# Reshaping a minibinder against guanylate kinase

The target was guanylate kinase from Acidimicrobiaceae.

Target sequence: MIVVICGPGGVGKGTIARRLAGSLPSAHLARSWTTRPRRPGEGDEAYEFVSREDFESAIDQGMFVEWASFNGRLYGTPRSELERGDPTILEIDVQGARSVRMLELEAAIIGVVPPSFHELERRMRARGDDDAHVESRLAIAANEVEAMIGLADHIVVNDRLERAIDEVAGIVRGAALRPE

Starting binder sequence: SFEEEAEKLDRALFAEIAKQRRKARTSPKARRKLAKLLAQLLDLVAETREYNRRLRRDRDRRRRRR

In silico complex, binder last:
Amino acid sequence: MIVVICGPGGVGKGTIARRLAGSLPSAHLARSWTTRPRRPGEGDEAYEFVSREDFESAIDQGMFVEWASFNGRLYGTPRSELERGDPTILEIDVQGARSVRMLELEAAIIGVVPPSFHELERRMRARGDDDAHVESRLAIAANEVEAMIGLADHIVVNDRLERAIDEVAGIVRGAALRPE
Amino acid sequence: SFEEEAEKLDRALFAEIAKQRRKARTSPKARRKLAKLLAQLLDLVAETREYNRRLRRDRDRRRRRR
Repeated sequence: MIVVICGPGGVGKGTIARRLAGSLPSAHLARSWTTRPRRPGEGDEAYEFVSREDFESAIDQGMFVEWASFNGRLYGTPRSELERGDPTILEIDVQGARSVRMLELEAAIIGVVPPSFHELERRMRARGDDDAHVESRLAIAANEVEAMIGLADHIVVNDRLERAIDEVAGIVRGAALRPE
Repeated sequence: SFEEEAEKLDRALFAEIAKQRRKARTSPKARRKLAKLLAQLLDLVAETREYNRRLRRDRDRRRRRR
């Protein structure tokens, strides 16, 4: 079974995905390829950092189950990752989640939203983002939330991290118990 | 105040959207309500952003006059 965790930037989907994977004995958090530069201090657990040339070659070879462009950088999930867990957890954006749905893979798509856009805005401003940057990021987040609500099987509000993790885990356990 | 009421509504809309998304799998009525809630949320976001822009412009004008 595939579990997709998606949501707007800054909502905490990465933390939820890692904690979910750690709480489920057979779970695997899928490791994606990306062409974005590695950030200072970033390890290799979530991403394999590759050149654009290597990524494009992998596309031609049919390596990815889904791939997308975001802010001029490429992201893709290798097909080989899907069989590494029960569940295999994908932390991906709404474009990737749509690709998973279109391929009719057996998946639960969980959309994570902030408790309010006011709270998301506060987080952006606390990091020192100026007014124009905050406006741009909120517009992107609003569009992503709109698309995600139409696509996701479940919506989870990240109002408190531990509560949100518990809710996501309950959804995943419930899906595993229901034969389709 | 506008800020307090807008934030209260923002939180309430997100909470209700999550609830109605679950029901929308089996209920056309819940699906229609979900679409309405989403429209209300996006309208509120737009209003809040415009309100905040007006406040910032007013502060900038007052600071330049000093």

All structures and effects on binding described here were computed by a prediction model, and none was measured at the bench.

## Around target E146 and the P115–R122 stretch

The first trial was L42Y, on the binder's second helix, where the leucine lay against target E146. For binding, it was predicted to be detrimental, so the starting design remained the template, the design on which substitutions were made. The variant could not be placed reliably, but an aromatic ring may have been too bulky here.

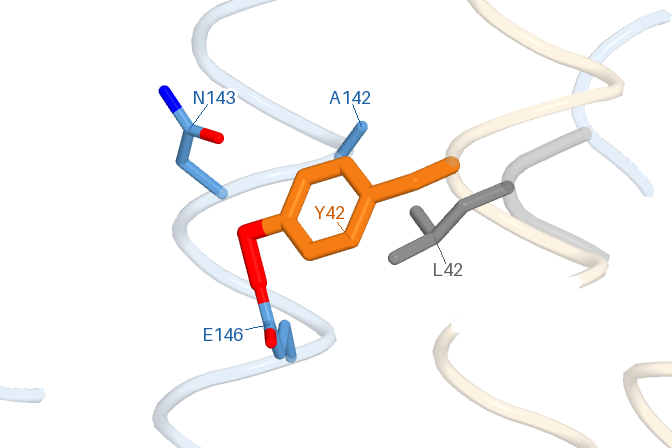
L42Y beside target A142, N143 and E146, with the old side chain gray, the new one orange and target residues blue. These views use one predicted model apiece and draw its polar contacts as dashes; some don't hold up in repeat predictions, and the text doesn't count them.

E7L, on the first helix, replaced a glutamate that touched target H118 and formed a salt bridge with target R122. The variant looked like a worse binder than the template in the prediction and was dropped. Its pose was uncertain; possibly leucine gave up the charge pair with nothing to compensate.

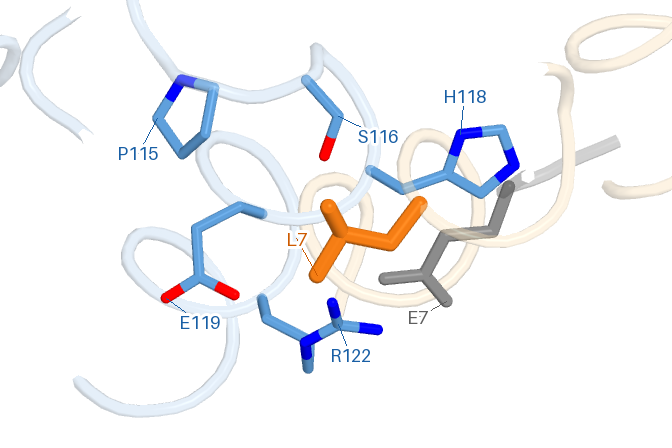
E7L overlaid on the template's pose, near target H118 and R122.

R11N/L41N changed an arginine near the like-charged target R122 and a leucine resting on target F117. Following these substitutions, predicted binding was greatly reduced, and neither was kept. No dependable pose emerged. Losing hydrophobic cover on that phenylalanine could have outweighed any relief of repulsion, though the effects were not separated.

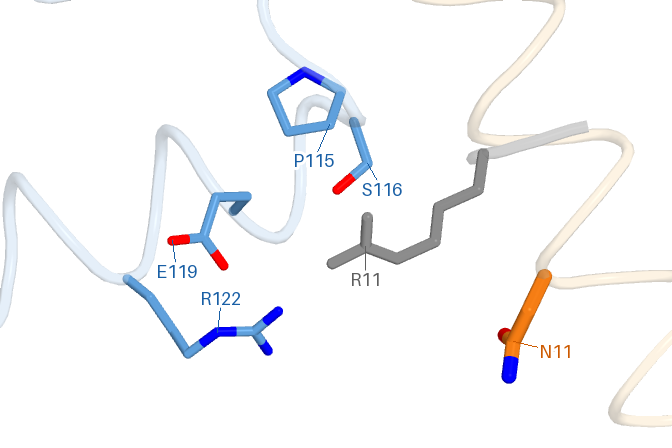
R11N overlaid on the template's pose, near target E119 and R122.

## Target E135 and the edges of the interface

R49K/R53N altered two second-helix arginines: R49 grazed target E135 and A139, while R53 formed a salt bridge with that same glutamate. The predicted effect was to reduce binding, and the template stood. The new contacts were unresolved, but neutral asparagine could not have preserved the bridge.

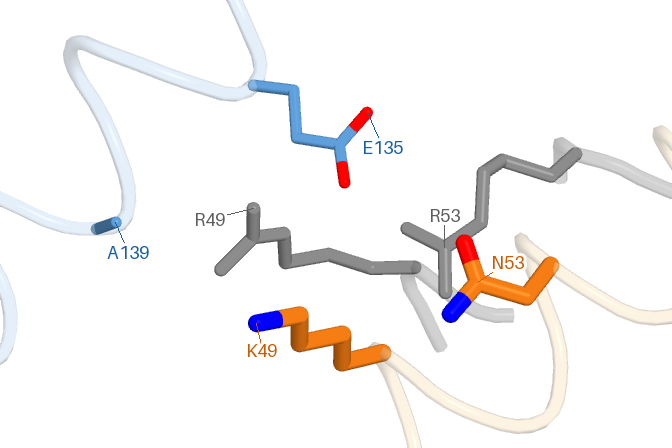
R49K/R53N with target E135 and A139.

R49E, on its own, reversed the charge of the arginine skirting target E135 and A139. The modelled interaction lost strength against the template, so it was discarded. Without a trustworthy pose, repulsion between the new glutamate and target E135 was only a plausible explanation.

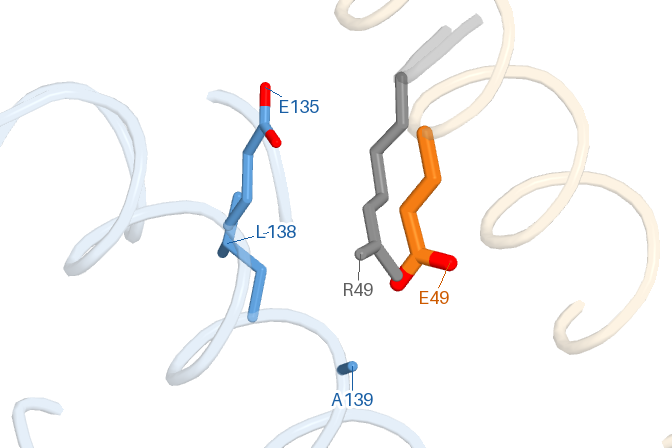
R49E with target E135, L138 and A139.

N52S/R53I replaced an asparagine that brushed target E121 and the arginine paired with target E135. Checked in silico, it looked like a downgrade and was set aside. Its placement was unclear, although the missing positive charge again offered a possible reason.

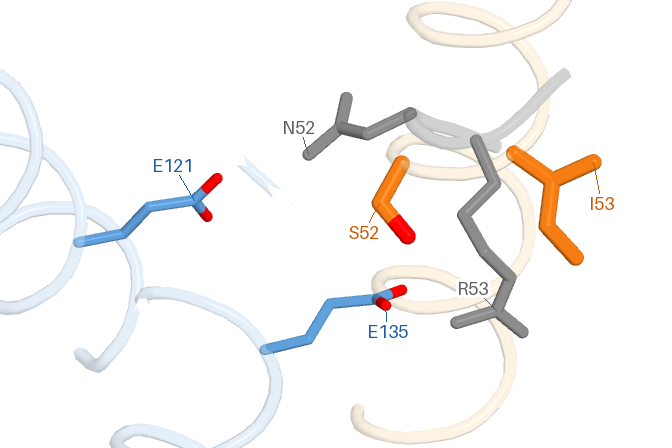
N52S/R53I overlaid on the template's pose, with target E121 and E135.

E7R/I17V reversed the charge next to target H118 and R122 and shortened an isoleucine lying against target I149. The pair was predicted to be strongly detrimental to binding and was not retained. The geometry was unsettled, so charge repulsion, thinner hydrophobic packing or both might have been responsible.

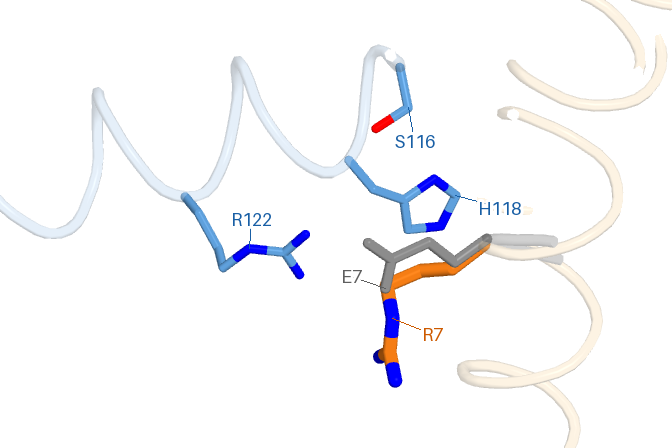
E7R overlaid on the template's pose, near target S116, H118 and R122.

I17G/R49L removed the side chain touching target I149 and made the arginine near target E135 and A139 hydrophobic. In the model, this looked like a worse binder than the template, which stayed. There was no reliable pose, but glycine generally costs both packing and helix stability, and leucine offers an acidic surface little.

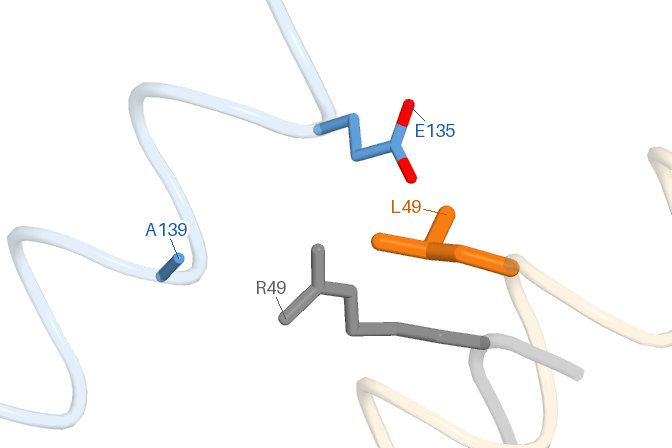
R49L with target E135 and A139.

## Target A152–I155

In R21V/R25K, binder R21 had hydrogen-bonded to the backbone of target A152 and leaned on target I155, while R25, in the binder's loop, scarcely reached target D153 and H154. Following the substitutions, predicted binding was enhanced, and the variant became the template.

Binder V21 settled against target H154 and I155, and K25 formed a salt bridge with target D153. Farther off, binder R49 and R59 gained bridges to target E135 and D131, respectively, while F14 left target P115. A compact hydrophobe on the strand and a charge pair beside it probably suited this patch, though neither could be credited alone.

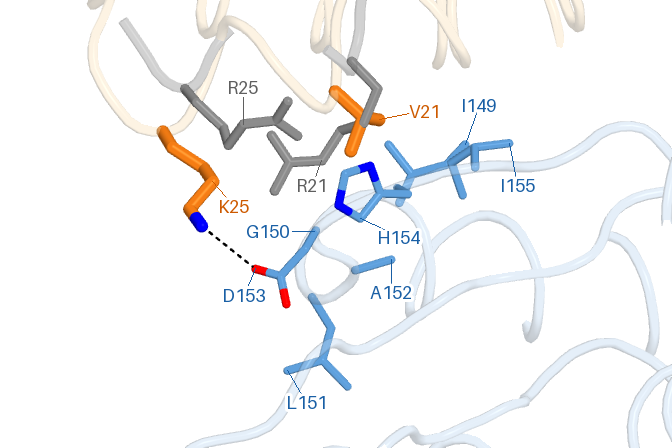
R21V/R25K with target A152, D153, H154 and I155.

## The target's P115 loop, F117 and E146

Next came D10S/V45I. Binder D10 had contacted target S116, F117 and H118, hydrogen-bonding to the backbone of the latter two and to the histidine side chain; binder V45 touched target F117. The predicted effect was to improve binding, and both substitutions were carried forward.

S10 hydrogen-bonded to the backbone of target P115 and touched target S116, while I45 stayed on target F117. Binder E7 lost its contacts with target H118 and R122, so that salt bridge was dispensable here, and binder R11 no longer sat near target R122. The smaller serine may have let the first helix resettle, or isoleucine may have covered the ring better.

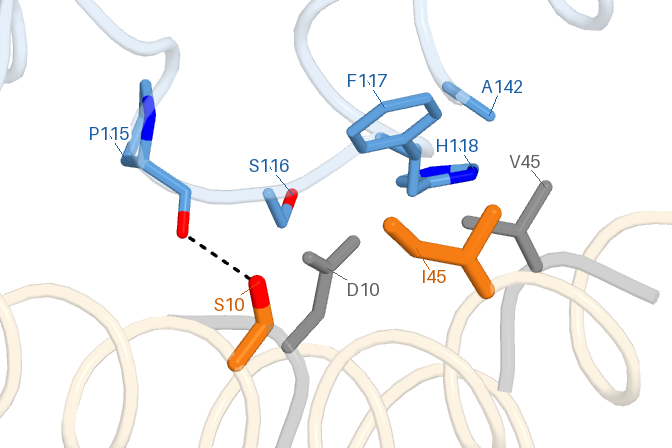
D10S/V45I with target P115, S116, F117 and H118.

L42K returned to the leucine beside target E146. The modelled interaction gained strength over the template, and the lysine was kept. It formed a salt bridge with that glutamate, suggesting that a complementary charge suited the site better than leucine or tyrosine. Elsewhere, binder R11 gained a backbone hydrogen bond with target P115, F14 reached target F117 and R49 reached target L138, while R53 lost its bridge to target E135.

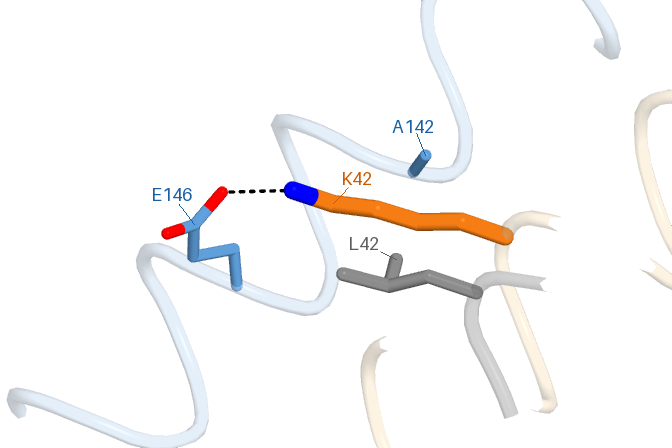
L42K with target A142 and E146.

F14Y added a hydroxyl to a first-helix ring seated among target V113, P114, P115, F117 and V145. In silico it looked like an upgrade, and it joined the template. Tyrosine kept those neighbours and added target S116. Binder S10 and R11 lost their hydrogen bonds to target P115, but S10 now bonded to the backbone of target F117, and E7 bonded to target S116 and touched target H118. The hydroxyl had no evident hydrogen-bond partner on the target, so the gain perhaps came from packing and this rearrangement.

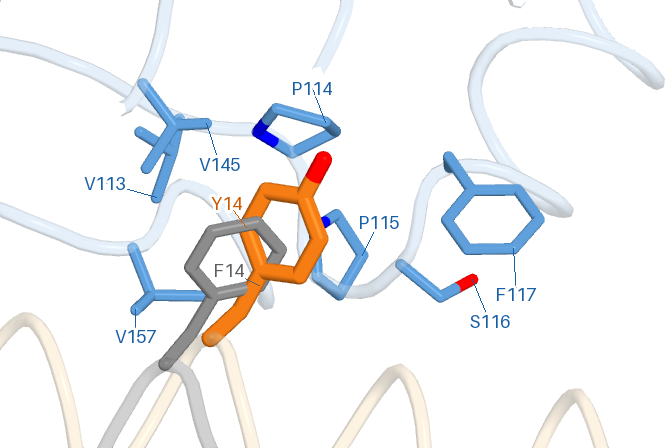
F14Y among target V113, P114, P115, S116, F117 and V145.

## Target I155 and I149

A12R/A18D changed two first-helix alanines: A12 had no consistent target contact, and A18 touched target I155. For binding, the pair was predicted to be severely detrimental, and the template was unchanged. With no credible pose, the contacts could not explain the loss.

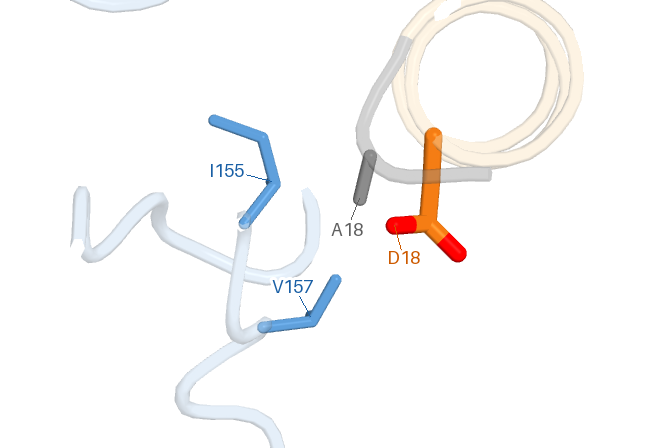
A18D with target I155 and V157.

A18D/L38Q combined the same substitution beside target I155 with replacement of a second-helix leucine touching target E146 and I149. This variant looked like a better binder in the prediction and became the template.

Binder D18 hydrogen-bonded to the backbone of target I155 and still lay against that residue, despite the like charge of nearby target E167. Q38 bonded to the backbone of target E146 and kept contact with target I149. Binder E7 shifted from target S116 and H118 to P115, S10 regained its bond to that proline, and binder E3 met target H118. Adding backbone hydrogen bonds while retaining packing probably helped. The previous trial's loss may therefore have come from A12R, or D18 may have needed Q38.

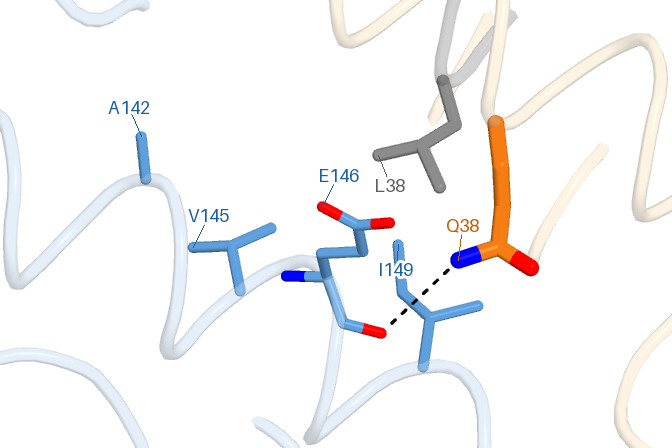
L38Q with target V145, E146 and I149.

## The face around target F117

E3P/R49L replaced the glutamate touching target H118 and an arginine that by now lay along target F117, L138 and A139 and bridged to target E135. Predicted binding was sharply reduced, and neither substitution was kept. P3 still touched the histidine, and L49 retained target F117 and L138 but lost A139 and the salt bridge. The missing charge was a likely contributor, although proline might also have disturbed the first helix.

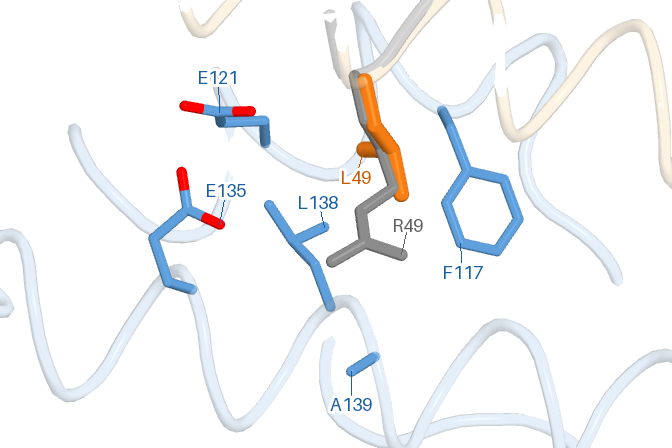
R49L with target F117, E135, L138 and A139.

L41F enlarged a leucine that by then only skimmed target V145 and I149. Its computed effect was to reduce binding greatly, so the leucine stayed. The ring reached target F117 and V145, and binder I17 and V21 gained contacts around target A152–I155, but L34 lost target I149 and R49 lost target F117. The bulk may have shifted the second helix, though the contacts did not clearly explain so large a loss.

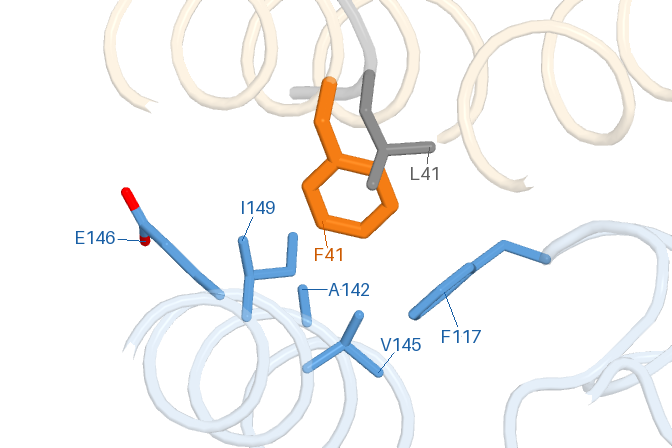
L41F with target F117, V145 and I149.

## The whole interface

The best design carried D10S/F14Y/A18D/R21V/R25K/L38Q/L42K/V45I. It was predicted to bind far better than the start, with a confidently modelled interface.

Final binder sequence: SFEEEAEKLSRALYAEIDKQVRKAKTSPKARRKLAKLQAQLKDLIAETREYNRRLRRDRDRRRRRR

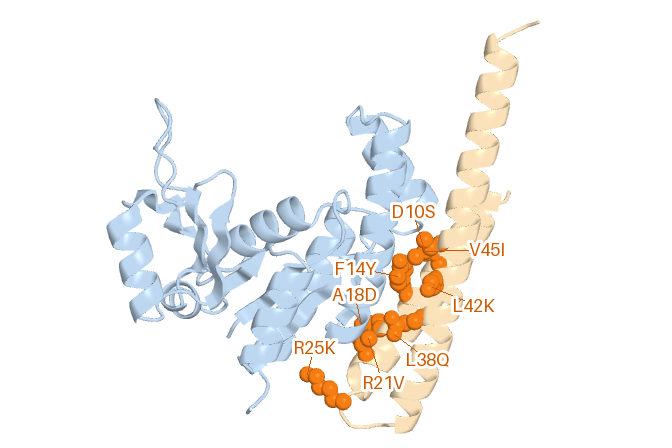
The final complex, with the target pale blue, the binder pale orange and side chains that differ from the start as orange spheres.

The predictions favored a closely fitted hydrophobic centre: tyrosine at binder position 14, finally against target V113, I155 and V157; binder I17 and L34 on target I149; and binder I45 on target F117. Around it they favored polar side chains able to reach the target's backbone, with S10, D18 and Q38 bonding to target P115, I155 and E146, respectively.

Acidic patches were best matched by positive charge: binder R11 with target D159, K25 with target D153, and R49, R53 and R56 with target E135. Binder K42 and V21 also arrived with predicted gains, although neither held a steady contact in the final model.

The predictions disfavored aromatic rings at binder positions 41 and 42, and every variant that replaced binder E7, I17, R49 or R53. Many of those carried a second substitution, so the clearest warnings among them were against leucine at position 7 and an acid at position 49.